# Design review: a minibinder against PAI 1

The target was protease synthase and sporulation negative regulatory protein PAI 1, from Bacteroidota.

Target sequence: MVIALAQQKIFFKEKIMESNISIRHATNEDIFSIQYIAFSTWPVAYSAILSQEQLDYMLDLFYNEDALKDQMKNGHTFLIAEFNKEVIGFASFNFIADQTYKLQKLYVLPTIQQKGSGRILLNEVIDQVKKLGAKKLQLNVNRHNKALLFYEKLGFEIIKEDDINIGHDYFMNDYVMEKSI

Starting 65-residue binder: MTEYAQEKLIKYAKKSDNPKARELGELAEKIFKIMKARPGEPEGKKEIDELLEKAYKISRELFKL

Predicted complex (target, then binder):
Amino acid sequence: MVIALAQQKIFFKEKIMESNISIRHATNEDIFSIQYIAFSTWPVAYSAILSQEQLDYMLDLFYNEDALKDQMKNGHTFLIAEFNKEVIGFASFNFIADQTYKLQKLYVLPTIQQKGSGRILLNEVIDQVKKLGAKKLQLNVNRHNKALLFYEKLGFEIIKEDDINIGHDYFMNDYVMEKSI
Amino acid sequence: MTEYAQEKLIKYAKKSDNPKARELGELAEKIFKIMKARPGEPEGKKEIDELLEKAYKISRELFKL
Repeated sequence: MVIALAQQKIFFKEKIMESNISIRHATNEDIFSIQYIAFSTWPVAYSAILSQEQLDYMLDLFYNEDALKDQMKNGHTFLIAEFNKEVIGFASFNFIADQTYKLQKLYVLPTIQQKGSGRILLNEVIDQVKKLGAKKLQLNVNRHNKALLFYEKLGFEIIKEDDINIGHDYFMNDYVMEKSI
Repeated sequence: MTEYAQEKLIKYAKKSDNPKARELGELAEKIFKIMKARPGEPEGKKEIDELLEKAYKISRELFKL
């Protein structure tokens, strides 16, 4: 709450959003910003889908410092979205096989989301993976997550379902979506 | 954000490679402890407001490049 309240005060002042969005590569100094954004966005995205216990478990599992550093070290590229030089979102992607990359993470703080920042960040991921030789971009999205509509509008199609055991009798119940790029 | 999530973020901030995140984490921890020990007391409220203003300034610096 305290950290979120301080960040929320900053964003209440910013009305001109689309003209000043820029995207850069993350460093280890961005790890807390990534953690903060995940902890701020996941309750909004998942509270109607997941129990609080599973949400807390997954946030700690995927966003602890060692988990993020291991991903960065093991071929995952993290991007930071900034509005007026303030961090507002992040994404990550990695190579998986056969000219295919996977979008692993895409999150933007709620006060900015509706101004096209999520689309701008996704398009930068697409542009970067294209330059790396990608022909396809895949992602996982929970079957009940409204973000499914966002990805469908951007040309992603459901290609299969995936039920992923993540320990402690918790599952990720996902669609796998894919876009030809 | 739940109390569990807030405590987790404070721990993350205090261990961060970013010195501004560490400073923010220390401030957030202090504020959180005051809020739990003395909810609604005038002396604690003024101290919380001063610490929040510091946290706001550091948050601006932390999320800038």

The site centred on a target helix carrying Phe32, Gln35, Tyr36 and Phe39, with acidic Asp56 and Asp60 nearby. The first of the binder's three helices lay along this surface, while the binder's C-terminal end reached target Arg24 and Val87. All structures and outcomes here were predicted by computation, and none was tested experimentally. Below, residues belong to the binder unless marked as the target's.

## The tail and the start of helix 1

Candidate 1 had arginine in place of Leu65. Against the starting design, it won on predicted affinity and became the baseline. Leucine had rested against target Arg24 and Glu82. Arginine stayed beside target Arg24, despite their shared charge, and made a backbone-to-backbone hydrogen bond with target Lys85, suggesting a better-seated tail.

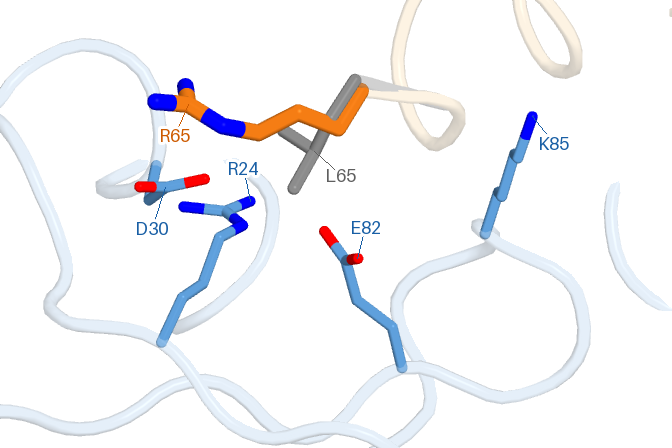
Arginine (orange) in place of Leu65 (gray), with target Arg24, Asp30, Glu82 and Lys85 in blue. Dashes in these pictures mark polar contacts in a single prediction; a bond that most other predictions lack is treated as absent in the text.

Candidate 2 had lysine in place of Tyr4, glutamine in place of Ala5 and leucine in place of Arg65. Its modelled interaction kept about the strength of the baseline, which stood. Gln5 added a hydrogen bond to target Asp56, but position 4 nearly lost touch with that residue. Leu65 met target Ile10 and Glu86 without the backbone bond. Gains and losses may have cancelled.

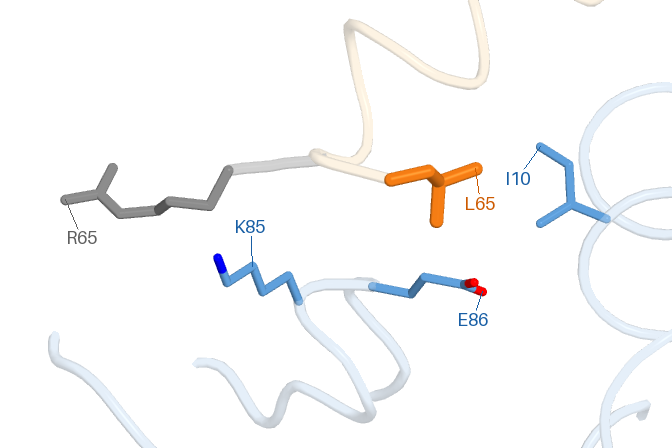
Leucine in place of Arg65 near target Ile10, Lys85 and Glu86, with the old binder overlaid on the new pose.

Candidate 3 had glutamine in place of Ala5, valine in place of Gln6 and arginine in place of Lys64. Predicted binding improved, and all three entered the baseline. Gln5 kept alanine's contact with target Phe39 while its longer, polar side chain hydrogen-bonded to target Asp56. Position 6 moved from target Met1 to target Gln7, and Arg64 lay against target Glu86 where lysine had only grazed target Lys85. No single edit could take the credit.

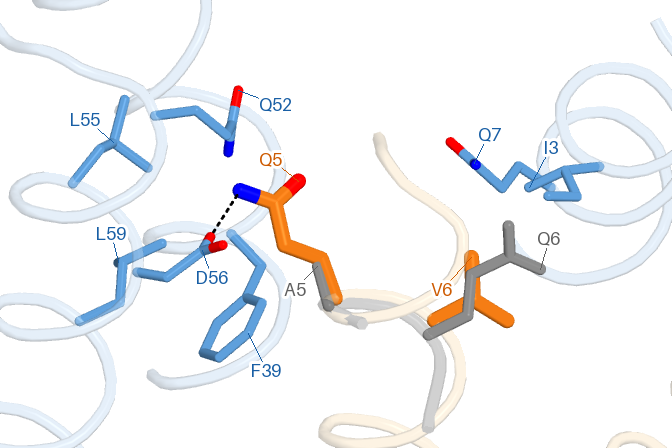
Glutamine in place of Ala5 and valine in place of Gln6, with target Gln7, Phe39 and Asp56.

## The aromatic patch and its surroundings

Candidate 4 had aspartate in place of Tyr12, tryptophan in place of Ser16 and glutamine in place of Arg65. It lost heavily to the baseline on predicted affinity. No reliable pose emerged. Tyr12 had covered target Phe32, Gln35, Phe39 and Asn64, a surface that a short, charged aspartate would probably cover poorly.

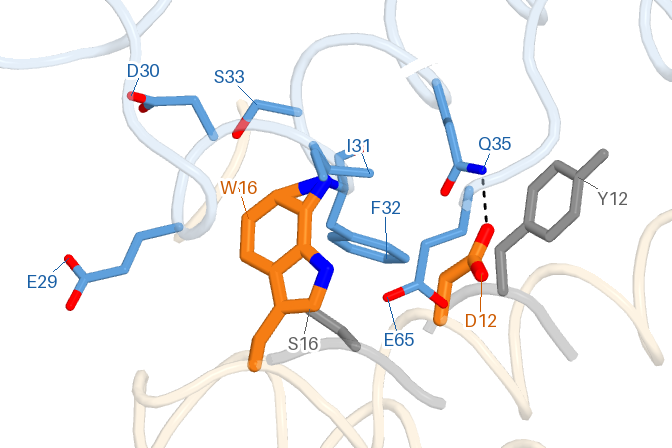
Aspartate in place of Tyr12 and tryptophan in place of Ser16, with target Phe32 and Gln35.

Candidate 5 had arginine in place of Leu9, valine in place of Ala13, aspartate in place of Ser59 and tyrosine in place of Phe63. Its computed interaction was far weaker than the baseline's, and its placement was uncertain. Leu9, Ala13 and Phe63 had all met the target's aromatic helix, where added charge or bulk plausibly disrupted the fit.

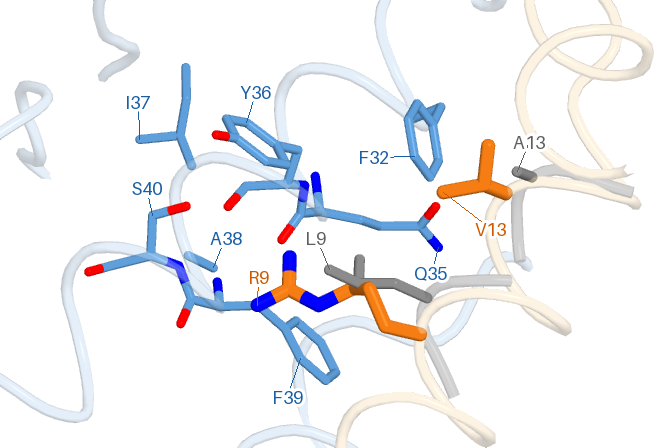
Arginine in place of Leu9 and valine in place of Ala13, overlaid on the earlier pose beside target Phe32, Tyr36 and Phe39.

Candidate 6 had leucine in place of Thr2, lysine in place of Asn18, valine in place of Leu52 and tyrosine in place of Ser59. Predicted binding weakened sharply. Leu2 made no lasting contact, Lys18 kept a hydrogen bond to the backbone of target Glu29, and Val52 lost target Lys9 and Ile10. Tyr59 traded serine's bond to the backbone of target Ile10 for contacts with target Ile3, Gln7 and Tyr36. Meanwhile Met1 and Gln5 left target Phe39, and Leu9 left target Gln35, suggesting that helix 1 had shifted.

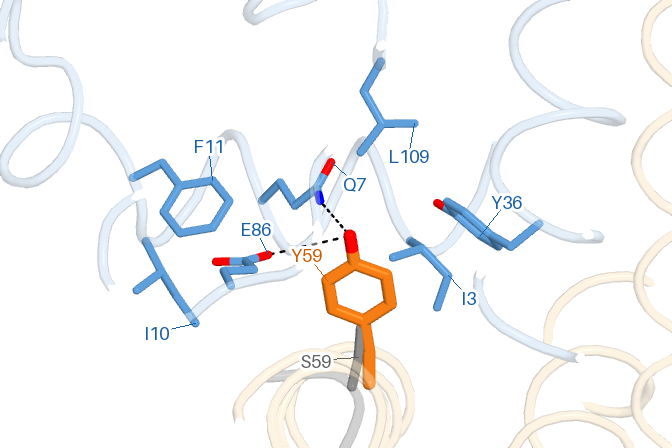
Tyrosine in place of Ser59, with target Ile3, Gln7, Ile10 and Tyr36.

## The chain ends and the first loop

Candidate 7 had leucine in place of Met1, phenylalanine in place of Arg64 and tyrosine in place of Arg65. Against the baseline, it lost by a wide margin on predicted affinity. Leu1 retained target Phe39 and Phe64 retained target Glu86. Tyr65, however, lacked arginine's salt bridge to target Asp30 and backbone bond to target Lys85, and Leu9 lost target Phe32 and Gln35. Either loss could have contributed.

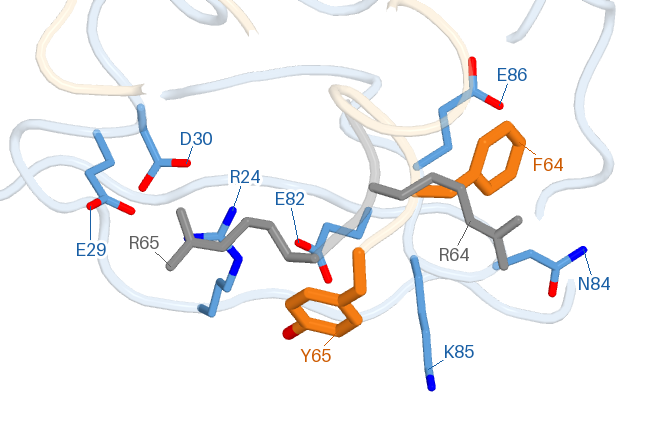
Phenylalanine in place of Arg64 and tyrosine in place of Arg65, with target Asp30, Lys85 and Glu86.

Candidate 8 had aspartate in place of Glu3, histidine in place of Asp17, valine in place of Leu62 and methionine in place of Arg64. Its modelled interaction roughly matched the baseline, and it was not kept. His17 replaced a salt bridge to target Lys69 and a like-charge approach to target Glu65 with hydrogen bonds to both. Perhaps offsetting this, Asn18 lost target Glu29 and position 3 lost target Ile3. Positions 62 and 64 kept their partners.

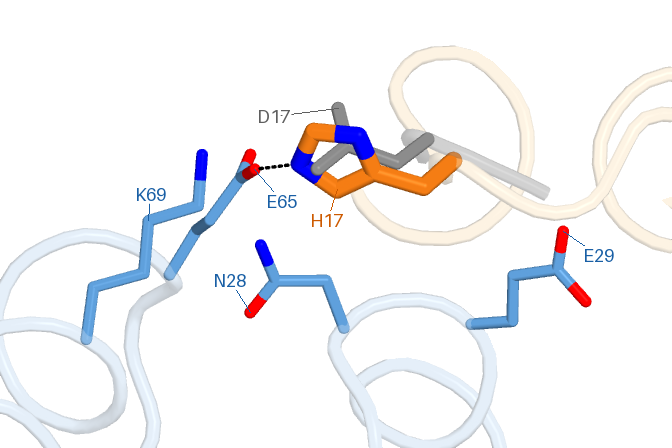
Histidine in place of Asp17, with target Asn28, Glu29, Glu65 and Lys69.

## Helix 3 and the target's N-terminal segment

Candidate 9 had methionine in place of Leu52. Predicted binding was essentially unchanged, and leucine stayed. Packing against target Lys9 and Ile10 gave way to a glancing contact with target Leu5, so that packing probably mattered little.

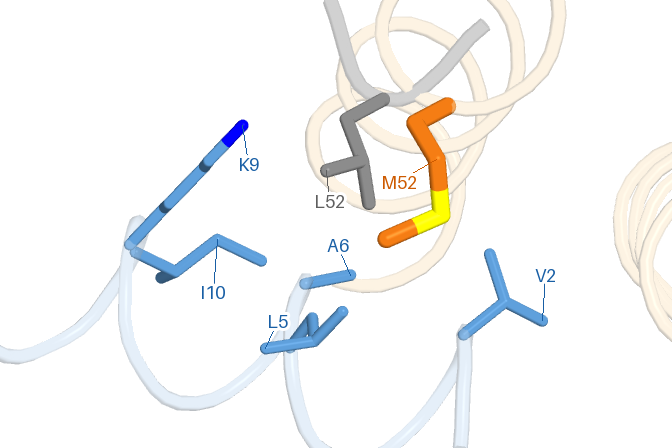
Methionine in place of Leu52, with target Leu5, Lys9 and Ile10.

Candidate 10 had glutamate in place of both Lys11 and Tyr56, and valine in place of both Phe32 and Ile58. It won on predicted affinity and became the baseline. The contacts did not explain why: positions 11 and 58 had no steady partner before or after, Val32 lost target Ile3, and Glu56, like the tyrosine, only brushed target Lys9.

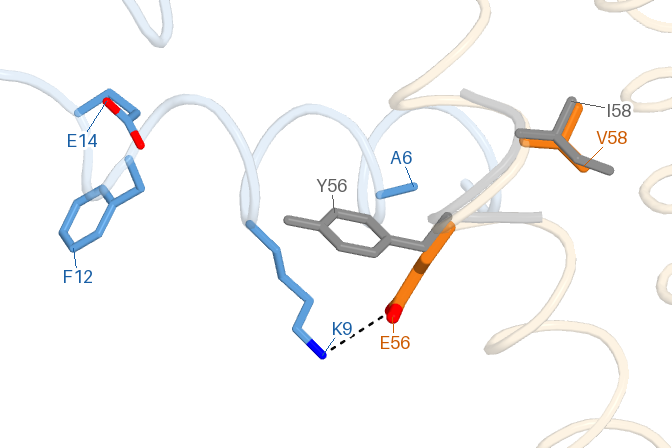
Glutamate in place of Tyr56 and valine in place of Ile58, with target Lys9, Phe12 and Glu14.

Candidate 11 had alanine in place of Ser59. Its computed interaction kept about the baseline's strength, and serine was retained. Only a faint contact with target Ile10 disappeared, suggesting that the hydroxyl was dispensable.

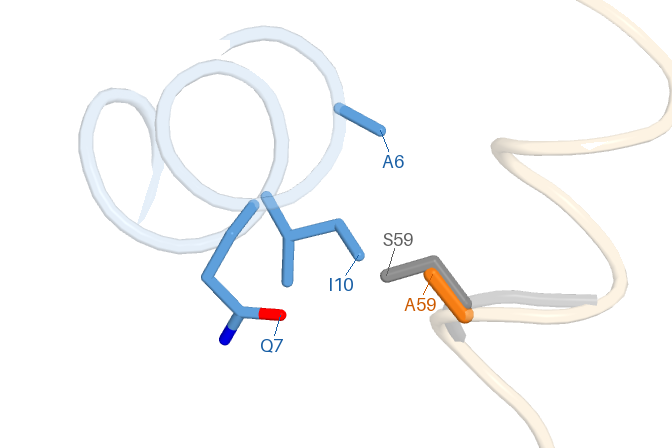
Alanine in place of Ser59, with target Ala6, Gln7 and Ile10.

## Helix 1 and its flanks

Candidate 12 had asparagine in place of Gln5, valine in place of Leu9, leucine in place of Ser16 and tyrosine in place of Arg65. Predicted binding fell far below the baseline, with no dependable pose. The shorter side chains at positions 5 and 9 may have fallen short of target Asp56 and the aromatic patch, although the other edits remained suspects.

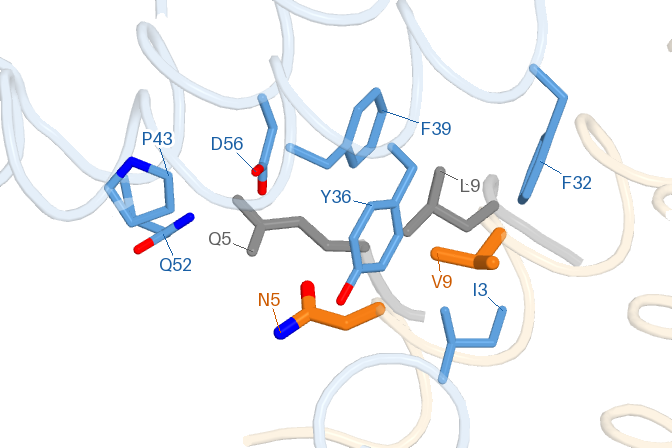
Asparagine in place of Gln5 and valine in place of Leu9, overlaid on the earlier pose beside target Tyr36, Phe39 and Asp56.

Candidate 13 had valine in place of Thr2. Against the baseline, it lost on predicted affinity. A marginal contact with target Gln52 vanished, Met1 left target Phe39, and Leu9 left target Gln35. Threonine's hydroxyl can cap the start of a helix, so the similarly shaped but nonpolar valine may have unsettled helix 1.

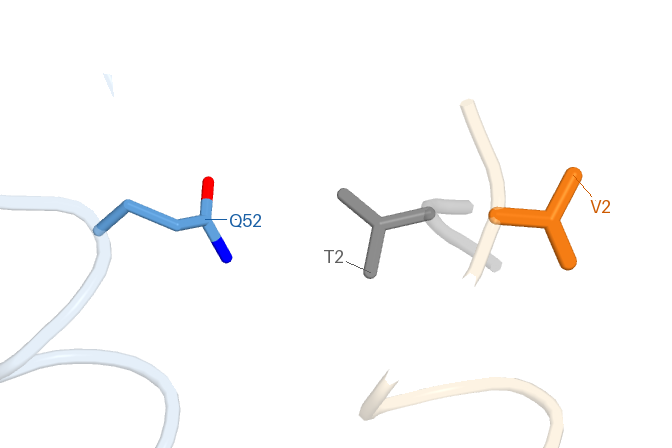
Valine in place of Thr2, with target Gln52.

Candidate 14 had lysine in place of Tyr4 and alanine in place of both Met35 and Ser59. Its modelled interaction held about level with the baseline, which stood. Despite its complementary charge, Lys4 only skimmed target Asp56, against which tyrosine had packed. Positions 35 and 59 had little or no target contact either way.

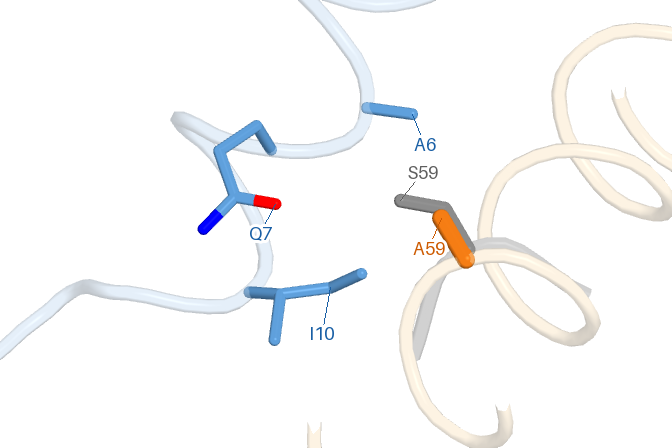
Alanine in place of Ser59, beside target Ala6, Gln7 and Ile10.

Candidate 15 had tyrosine in place of Ser16, lysine in place of Asn18 and valine in place of Ile31. Predicted binding weakened greatly, and the binder could not be placed with confidence. Ser16 had grazed target Phe32, Asn18 had bonded to the backbone of target Glu29, and Ile31 had lacked a steady partner. A disturbed loop was one possible cause.

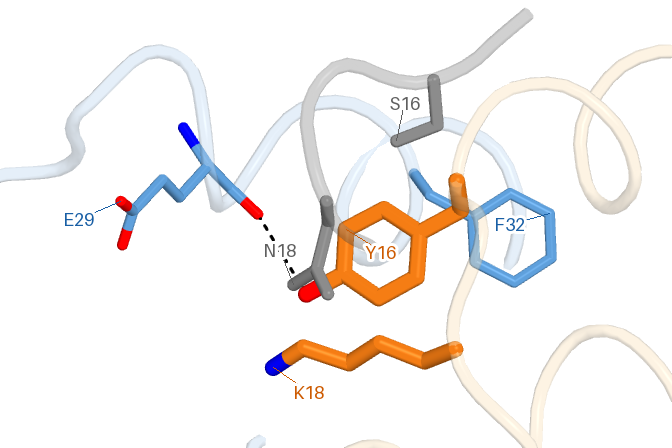
Tyrosine in place of Ser16 and lysine in place of Asn18, with target Glu29 and Phe32.

## The whole interface

Candidate 10 was the best overall, with a confidently modelled interface and far better predicted binding than the start. It carried forward Gln5, Val6, Glu11, Val32, Glu56, Val58, Arg64 and Arg65.

Final sequence: MTEYQVEKLIEYAKKSDNPKARELGELAEKIVKIMKARPGEPEGKKEIDELLEKAEKVSRELFRR

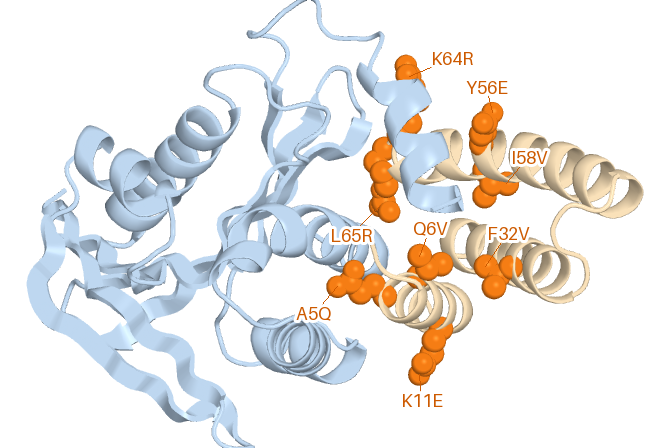
The final complex, with the target pale blue, the binder pale orange and side chains that differ from the start as orange spheres.

The predictions favored nonpolar and aromatic cover over target Phe32, Tyr36 and Phe39, supplied by Leu9, Tyr12 and Phe63 with support from Ala13, Ala21 and Leu62. Around it, they favored polar partners: glutamine at 5 for target Asp56, lysine at 8 for target Asp60, and asparagine at 18 for the backbone of target Glu29. The preferred tail had Arg64 salt-bridged to target Glu86 and Arg65 backbone-bonded to target Lys85. Only the preferences for arginine over leucine at 65 and threonine over valine at 2 rested on single edits.

The predictions disfavored combinations that charged or shortened positions 9 and 12, put bulk at 16 or 59, or placed lysine at 18 or tyrosine at 65, although none of those edits was tried alone.